# Fitting a minibinder to a PAS domain-containing protein

A tryptophan on one of the target's strands is the landmark of this binding site, with an acidic loop just beyond it and a helix flanking the surface. The target is a PAS domain-containing protein from Dinghuibacter, and the binder is an 87-residue helical minibinder.

Target sequence, possibly a single domain of the protein: MPMYNTYSFTKSDFAAMLQHIVDLIPDWMFLYDPAEDLVVYHNCKHGWMFRAGAPPPGDVPIRLRELLEPIVVPQDWSILENNARELQQMSGSGVREVRFRLLAQDMIPRYRWCSFRQKVFWQDEGGGVKLILCISSEIRSTLADPLCYS

Starting binder: PLTPEERAAKIAFIQQLVGDAFVVLAFARNNPGSRVLRRLLSRMIDEARRAAERLSGERVEYDPDSTLDEAEATLQRLDEIADRAAQ

The predicted pose of the binder on its target:
């Protein structure tokens, strides 16, 4: 009898479940095209990163470098430049994390730590990375100032 | 004709891309006016169906202006082609 075959778990069922999980994640989650420097989709949970101005709607492409350049601590920009280069070489199963500081001029310390956790989402047949799935999180230090470690 | 290695790689590619496209489909259902998500989904389907045609010879039609239900049916068809080839 084929009754037990009716419980086959399809990719569509799994993807629908993942969407519910993404909706529950409090961090900024986005799909990024590294070749074009475009955020092509995001869950609109980026308010903690950008304190002023309305961010674009989730369906409007954002040029990620333009968005980040005015708010990243200048000394940390090389981390993001290296990250952009390394994203083009990621494997389909790897997760890459980079950590960098966001300016917080009205606070002490005058920055907040941000983490990007990134994985390949779409890769063409030749291995070219087309999209990266990224989660952006605030890193909270027990001492509030990671620079105290150096 | 594809070598066994090329065939296995193409099956894996289609399976992965179709799985990722189902995720984008779920996002699109949650954001029904998003032109960006619709264009992204269409690009992913086009690449997957071309790979599936190369693998199996089966032509899979897809209209980028179709409904999300039709896009889902297309993805299910592509998934079936890859699964059959993997047997």
């Amino acid at each position: 009898m084929p009754m037990y075959n009716t419980y086959s778990f399809t990719k569509s069922d799994f993807a629908a479940m993942l969407q519910h999980i993404v909706d529950l994640i409090p961090d900024w989650m986005f799909l990024y095209d590294p070749a074009e420097d475009l955020v092509v989709y995001h869950n609109c949970k980026h308010g903690w990163m950008f304190r002023a101005g309305a961010p674009p709607p989730g369906d409007v492409p954002i040029r990620l470098r333009e968005l980040l350049e005015p708010i990243v601590v200048p000394q940390d920009w090389s981390i993001l430049e290296n990250n952009a280069r390394e994203l083009q070489q990621m494997s389909g199963s790897g997760v890459r994390e980079v950590r960098f500081r966001l300016l917080a001029q009205d606070m002490i310390p005058r920055y907040r730590w941000c983490s990007f956790r990134q994985k390949v989402f779409w890769q063409d047949e030749g291995g070219g990375v087309k999209l990266i799935l990224c989660i952006s999180s605030e890193i909270r230090s027990t001492l509030a100032d990671p620079l105290c470690y150096s | 004709p594809l070598t066994p290695e090329e065939r296995a790689a193409k099956i894996a590619f289609i399976q992965q891309l179709v799985g990722d496209a189902f995720v984008v489909l779920a996002f699109a259902r949650n954001n029904p006016g998003s032109r960006v998500l619709r264009r992204l989904l269409s690009r992913m389907i086009d690449e997957a169906r071309r790979a599936a045609e190369r693998l199996s010879g089966e032509r899979v039609e897809y209209d980028p202006d179709s409904t999300l239900d039709e896009a889902e049916a297309t993805l299910q068809r592509l998934d079936e082609i890859a699964d059959r080839a993997a047997q």

All structures and binding effects here are computed rather than measured, and they could be mistaken. Each design makes one replacement in the current lead, which is initially the starting binder. A replacement is carried forward only where stated.

## The strand surface and its borders

Problem: If we introduce glycine in place of the binder's Leu40, should we expect an improvement?

Solution: No, expect a steep decline. On helix 2, Leu40 rests against the target's Val40, Trp122 and Leu131. With glycine, no reliable bound arrangement emerges, probably because this nonpolar patch is left uncovered and the helix is loosened.

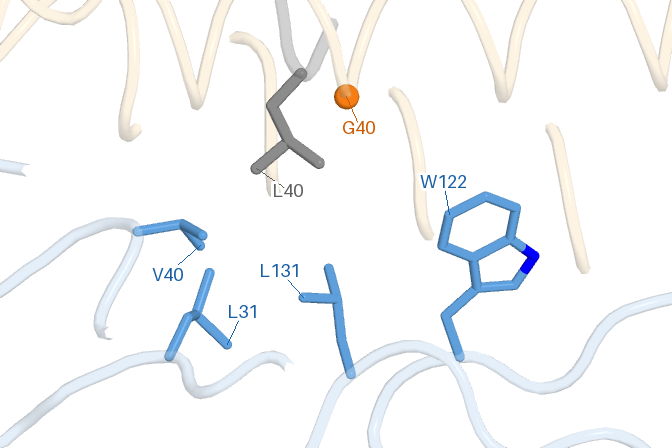
Glycine (orange) in place of Leu40 (gray), with target residues Leu31, Val40, Trp122 and Leu131 in blue. Here and below, any dashes link polar atoms that lie close in one sampled model; the text counts only contacts that most of the models share.

Problem: Which way does predicted affinity move with histidine in place of Leu17?

Solution: Sharply downward. Leu17 reaches the target's Trp122 from helix 1, whereas the histidine design cannot be placed with confidence. A polar ring may be a poor substitute for leucine against the tryptophan.

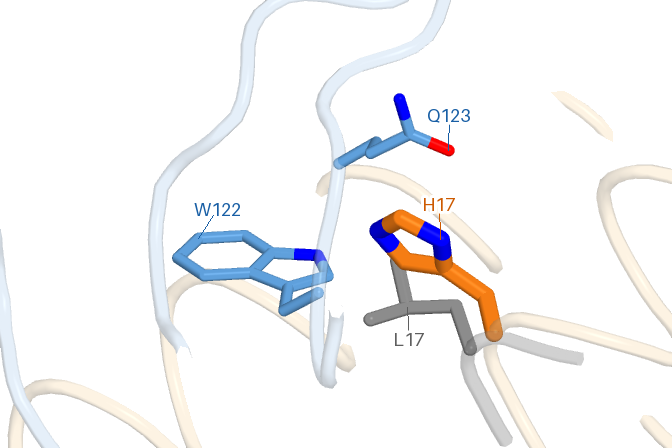
Histidine in place of Leu17, with target Trp122 and Gln123.

Problem: Is there any binding benefit from tyrosine in place of Phe27?

Solution: None, it is a predicted liability. Phe27, on helix 1, nestles among the target's Gln19, Leu31 and Tyr41. Tyrosine leaves the complex uncertain, perhaps because its hydroxyl lacks room or a hydrogen-bond partner.

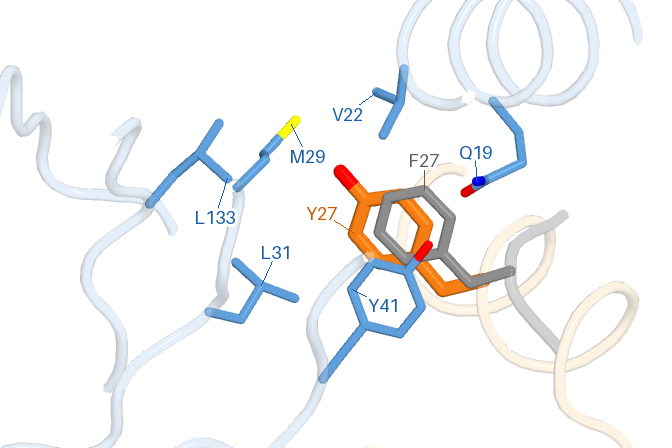
Tyrosine in place of Phe27, with target Gln19, Val22, Leu31 and Tyr41.

Problem: Is modelled binding better with lysine in place of Glu47, or not?

Solution: It is much worse. Glu47, on helix 2, lies against the target's Asp124, and the lysine design finds no dependable position. A positive charge might seem suited to an acidic loop, so simple charge pairing does not explain this result.

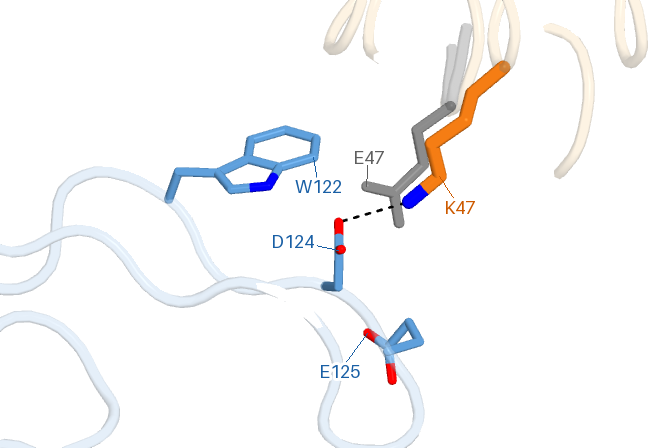
Lysine in place of Glu47, with target Trp122, Asp124 and Glu125.

Problem: If leucine in place of Asn31 is the only difference from the current lead, does binding stay the same?

Solution: No, it is predicted to fall greatly. Asn31, in a binder loop, only grazes the target's Tyr41, yet leucine leaves the docking unresolved. So faint a contact explains little, and asparagine may instead support the loop's shape.

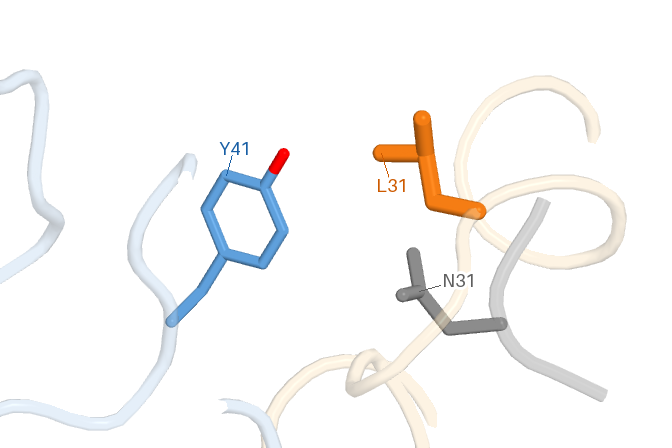
Leucine in place of Asn31, with target Tyr41.

Problem: Should we expect improvement from asparagine in place of Phe27?

Solution: No, expect a large decline. The ring that meets the target's Gln19, Leu31 and Tyr41 is gone, and no convincing complex forms in the model. Asparagine is probably too short and polar for this space.

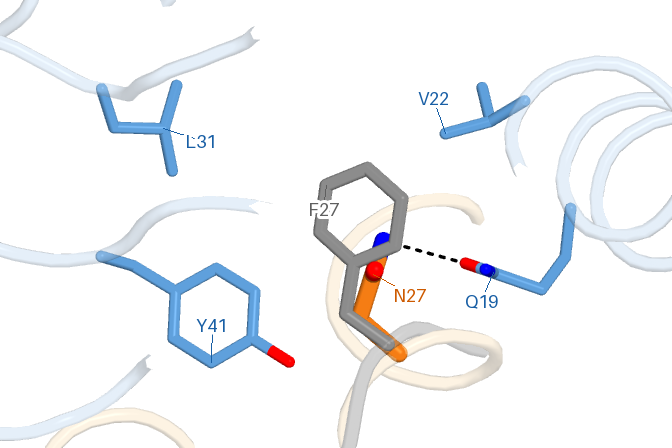
Asparagine in place of Phe27, with target Gln19, Val22, Leu31 and Tyr41.

Problem: In which direction does computed affinity move with alanine in place of Asn31?

Solution: Downward. The light touch on the target's Tyr41 gives way to no consistent contact. Since small and large nonpolar replacements both lose ground, asparagine's polarity or backbone preferences seem to matter in this loop.

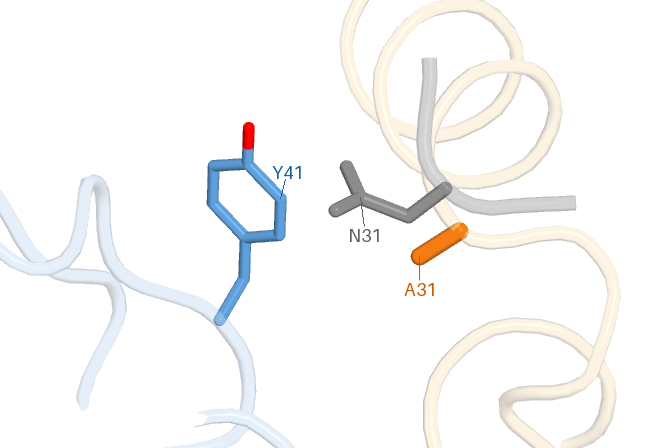
Alanine in place of Asn31, with target Tyr41.

## The charged rim

Problem: Does binding gain anything from leucine in place of Asp79?

Solution: No benefit and no harm are predicted. Asp79, on helix 3, forms a salt bridge with the target's Lys11, while leucine makes no lasting contact. Binder contacts with target Ser12 and Ala15 also drop away, but Ala26 gains the target's Phe14, and Phe27 gains its Leu18 and Met29. These shifts may cancel out.

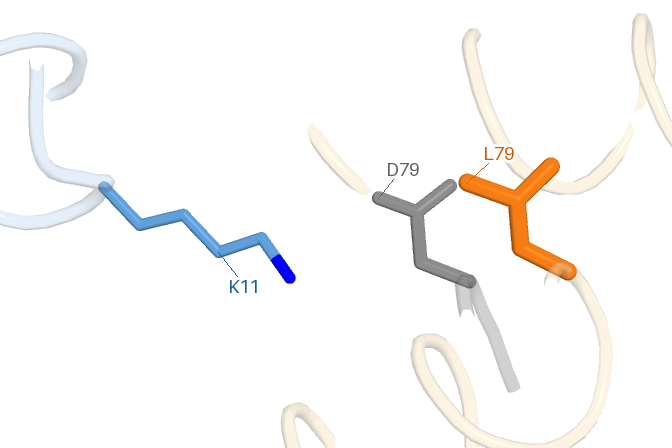
Leucine in place of Asp79, with target Lys11.

Problem: Is predicted binding better with glycine in place of Lys10?

Solution: No, it is worse. Lys10, on helix 1, forms a salt bridge with the target's Glu125, and with glycine the binder's placement becomes doubtful. Either the lost charge or a more flexible helix could be responsible.

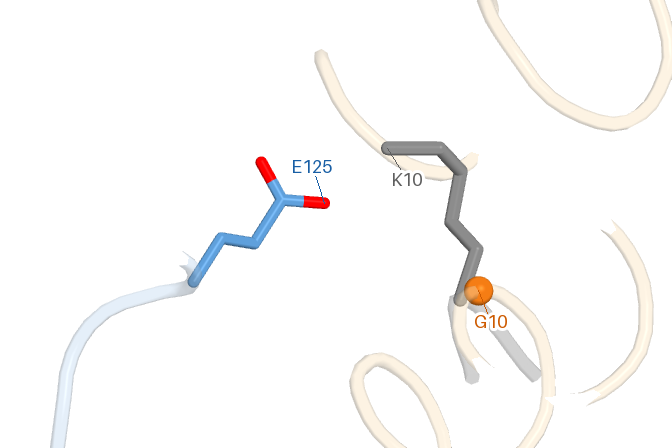
Glycine in place of Lys10, with target Glu125.

## The faces of helices 1 and 2

Problem: If phenylalanine in place of Leu40 is the only change, does binding remain the same?

Solution: No, it is predicted to increase greatly. Phenylalanine keeps the contacts with target Val40, Trp122 and Leu131 and also reaches Asp33, although the binder's Val23 loses touch with target Ala15. Together with the glycine result, this suggests a patch that rewards fuller nonpolar coverage. This design becomes the current lead.

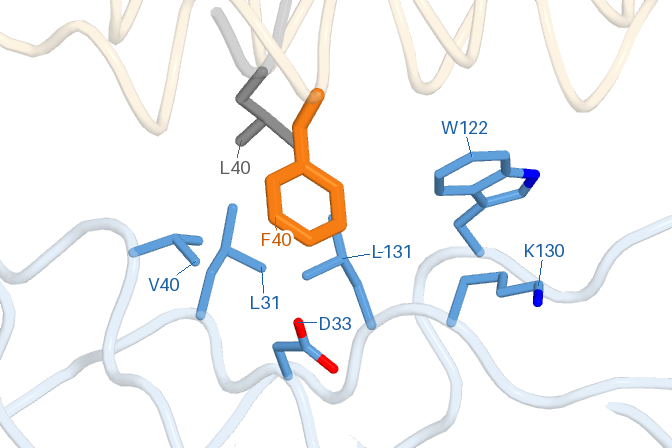
Phenylalanine in place of Leu40, with target Asp33, Val40, Trp122 and Leu131.

Problem: If we put methionine in place of Phe13, should the binder improve?

Solution: No, expect a decline. Phe13, on helix 1, covers the target's Asp124 and Glu125, but methionine meets only Glu125. The binder's Glu47 also moves away from Asp124 and loses a hydrogen bond it makes to target Trp122 in the current lead. The broad ring may help hold this region together.

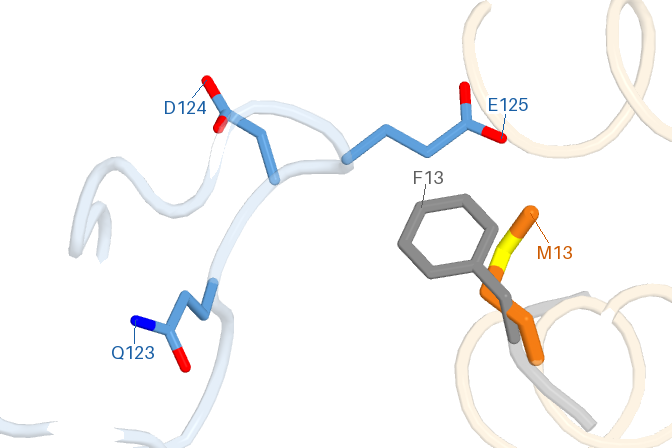
Methionine in place of Phe13, with target Gln123, Asp124 and Glu125.

Problem: Where does predicted affinity go with tryptophan in place of Val36?

Solution: Downward. Val36, on helix 2, touches the target's Val40. Tryptophan additionally reaches target Leu38 and Pro61, but the binder's Leu37 loses its own contact with Val40. The extra bulk may disturb neighbouring packing more than the new contacts repay.

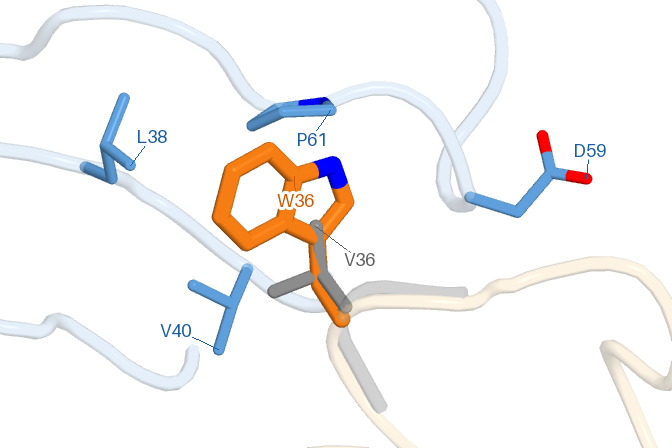
Tryptophan in place of Val36, with target Leu38, Val40 and Pro61.

Problem: Is there a binding benefit from lysine in place of Phe27?

Solution: None, the prediction makes it a liability. Lysine hydrogen-bonds to the target's Gln19 and still leans on Tyr41, but gives up Leu31. A polar bond apparently cannot offset the loss of nonpolar packing here.

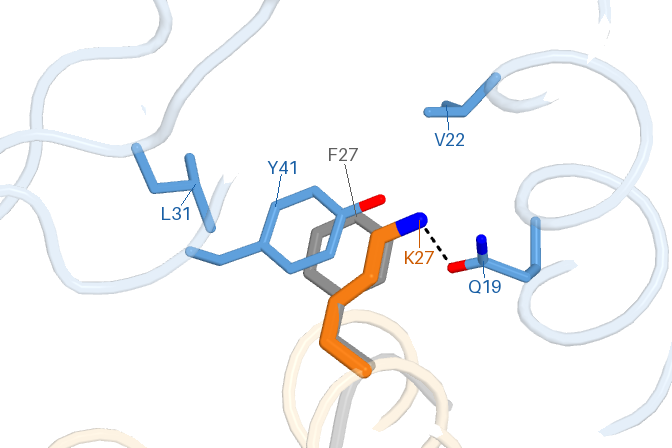
Lysine in place of Phe27, with target Gln19, Val22, Leu31 and Tyr41.

Problem: Is computed binding better with glutamate in place of Asp20, or not?

Solution: Better, yes. Both residues sit against the target's Phe121 from helix 1, so the contacts reveal no clear cause. Glutamate's extra methylene may fit the ring more comfortably, and it generally suits helices better. This design, carrying Phe40 and Glu20, becomes the current lead.

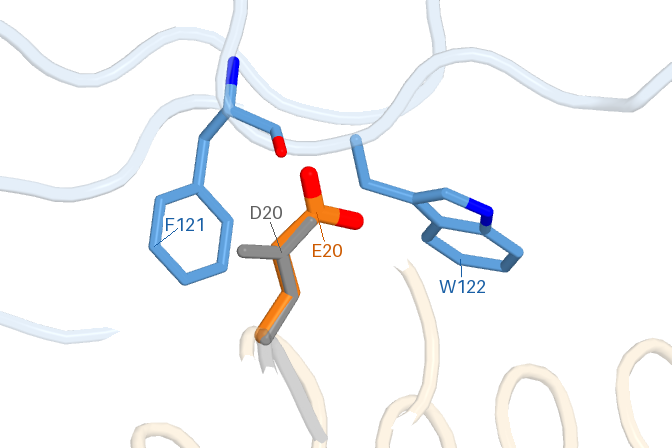
Glutamate in place of Asp20, with target Phe121 and Trp122.

Problem: With leucine in place of Lys10 as the sole difference, does binding stay the same?

Solution: Yes, it is predicted to stay about the same. The salt bridge to target Glu125 dwindles to a glancing contact. Although the current lead has changed since the glycine design, this suggests that a helix-friendly side chain matters more here than charge.

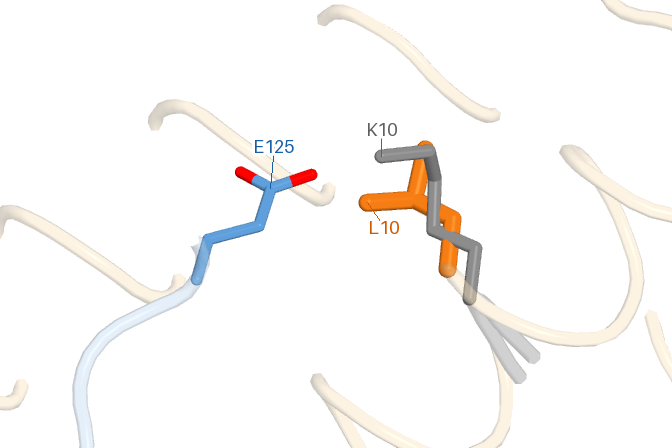
Leucine in place of Lys10, with target Glu125.

Problem: Should we expect a better binder with methionine in place of Phe27?

Solution: No, expect no meaningful change. In the current lead, Phe27 contacts target Gln19, Val22, Leu31 and Tyr41. Methionine retains only Leu31 and Tyr41, and the binder's Asn30 loses its hydrogen bond to Gln19. Given the declines with tyrosine, asparagine and lysine, nonpolar bulk seems more important than an aromatic ring.

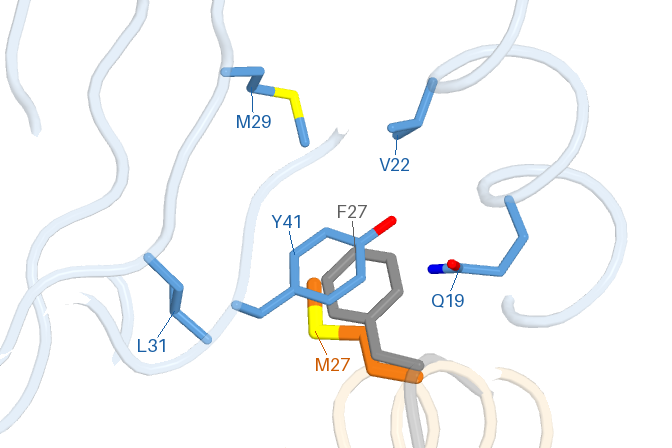
Methionine in place of Phe27, with target Gln19, Val22, Leu31 and Tyr41.

Problem: Which way does modelled affinity move with lysine in place of Glu47, now alongside Phe40 and Glu20?

Solution: Far downward again. Here Glu47 hydrogen-bonds to the target's Trp122 and the backbone of Glu125, despite lying against the like-charged Asp124. Lysine yields no trustworthy complex, plausibly because its side chain cannot accept hydrogen bonds.

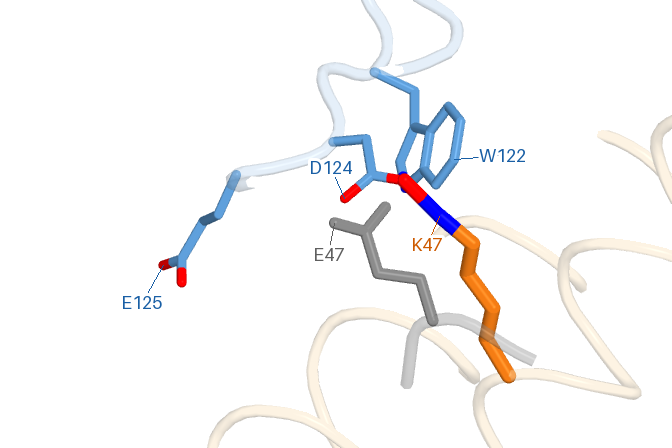
Lysine in place of Glu47, with target Trp122, Asp124 and Glu125.

Problem: Does phenylalanine in place of Met44 bring any binding benefit?

Solution: None, it is a severe predicted liability. Met44, on helix 2, presses against the target's Trp122, and phenylalanine leaves the binding mode unclear. A rigid ring may not fit where flexible methionine does.

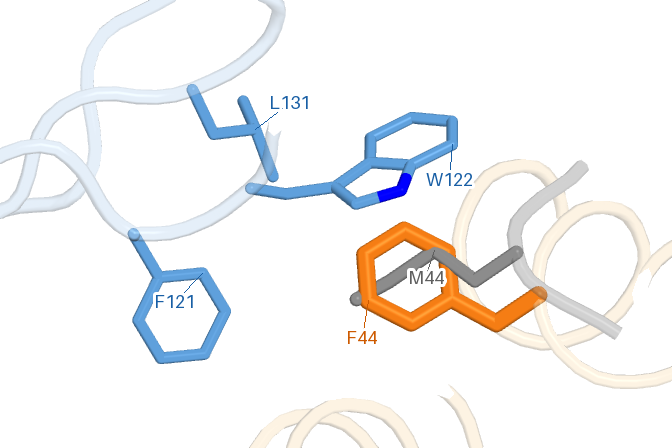
Phenylalanine in place of Met44, with target Phe121, Trp122 and Leu131.

## The whole interface

The best design has glutamate in place of Asp20 and phenylalanine in place of Leu40. It is predicted to bind far better than the starting binder, with a confidently modelled interface.

Final binder: PLTPEERAAKIAFIQQLVGEAFVVLAFARNNPGSRVLRRFLSRMIDEARRAAERLSGERVEYDPDSTLDEAEATLQRLDEIADRAAQ

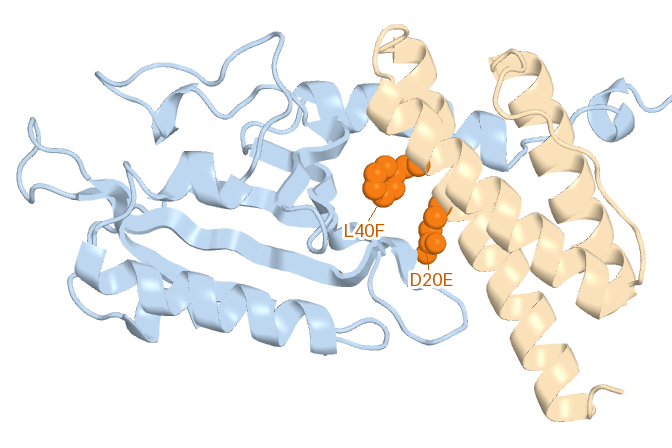
The final complex, with the target pale blue, the binder pale orange, and binder side chains Glu20 and Phe40 as orange spheres.

The predictions favor a nonpolar cluster around the target's Trp122, built from phenylalanine at binder position 40, leucine at 17 and flexible methionine at 44. Against the target's Leu31 and Tyr41, they favor a sizeable nonpolar residue at binder position 27, either phenylalanine or methionine.

Around this core, the preferred binder has Glu20 beside target Phe121, Phe13 over the acidic loop, Glu47 as a hydrogen-bond acceptor, and Asn31 in its own loop. The salt bridges from binder positions 10 and 79 each appear dispensable when leucine stands in.

The predictions argue against glycine at binder positions 10 and 40, polar groups at 17 and 27, nonpolar residues at 31, and bulky rings at 36 and 44. They also strongly disfavor lysine at 47, however inviting the target's nearby negative charges look.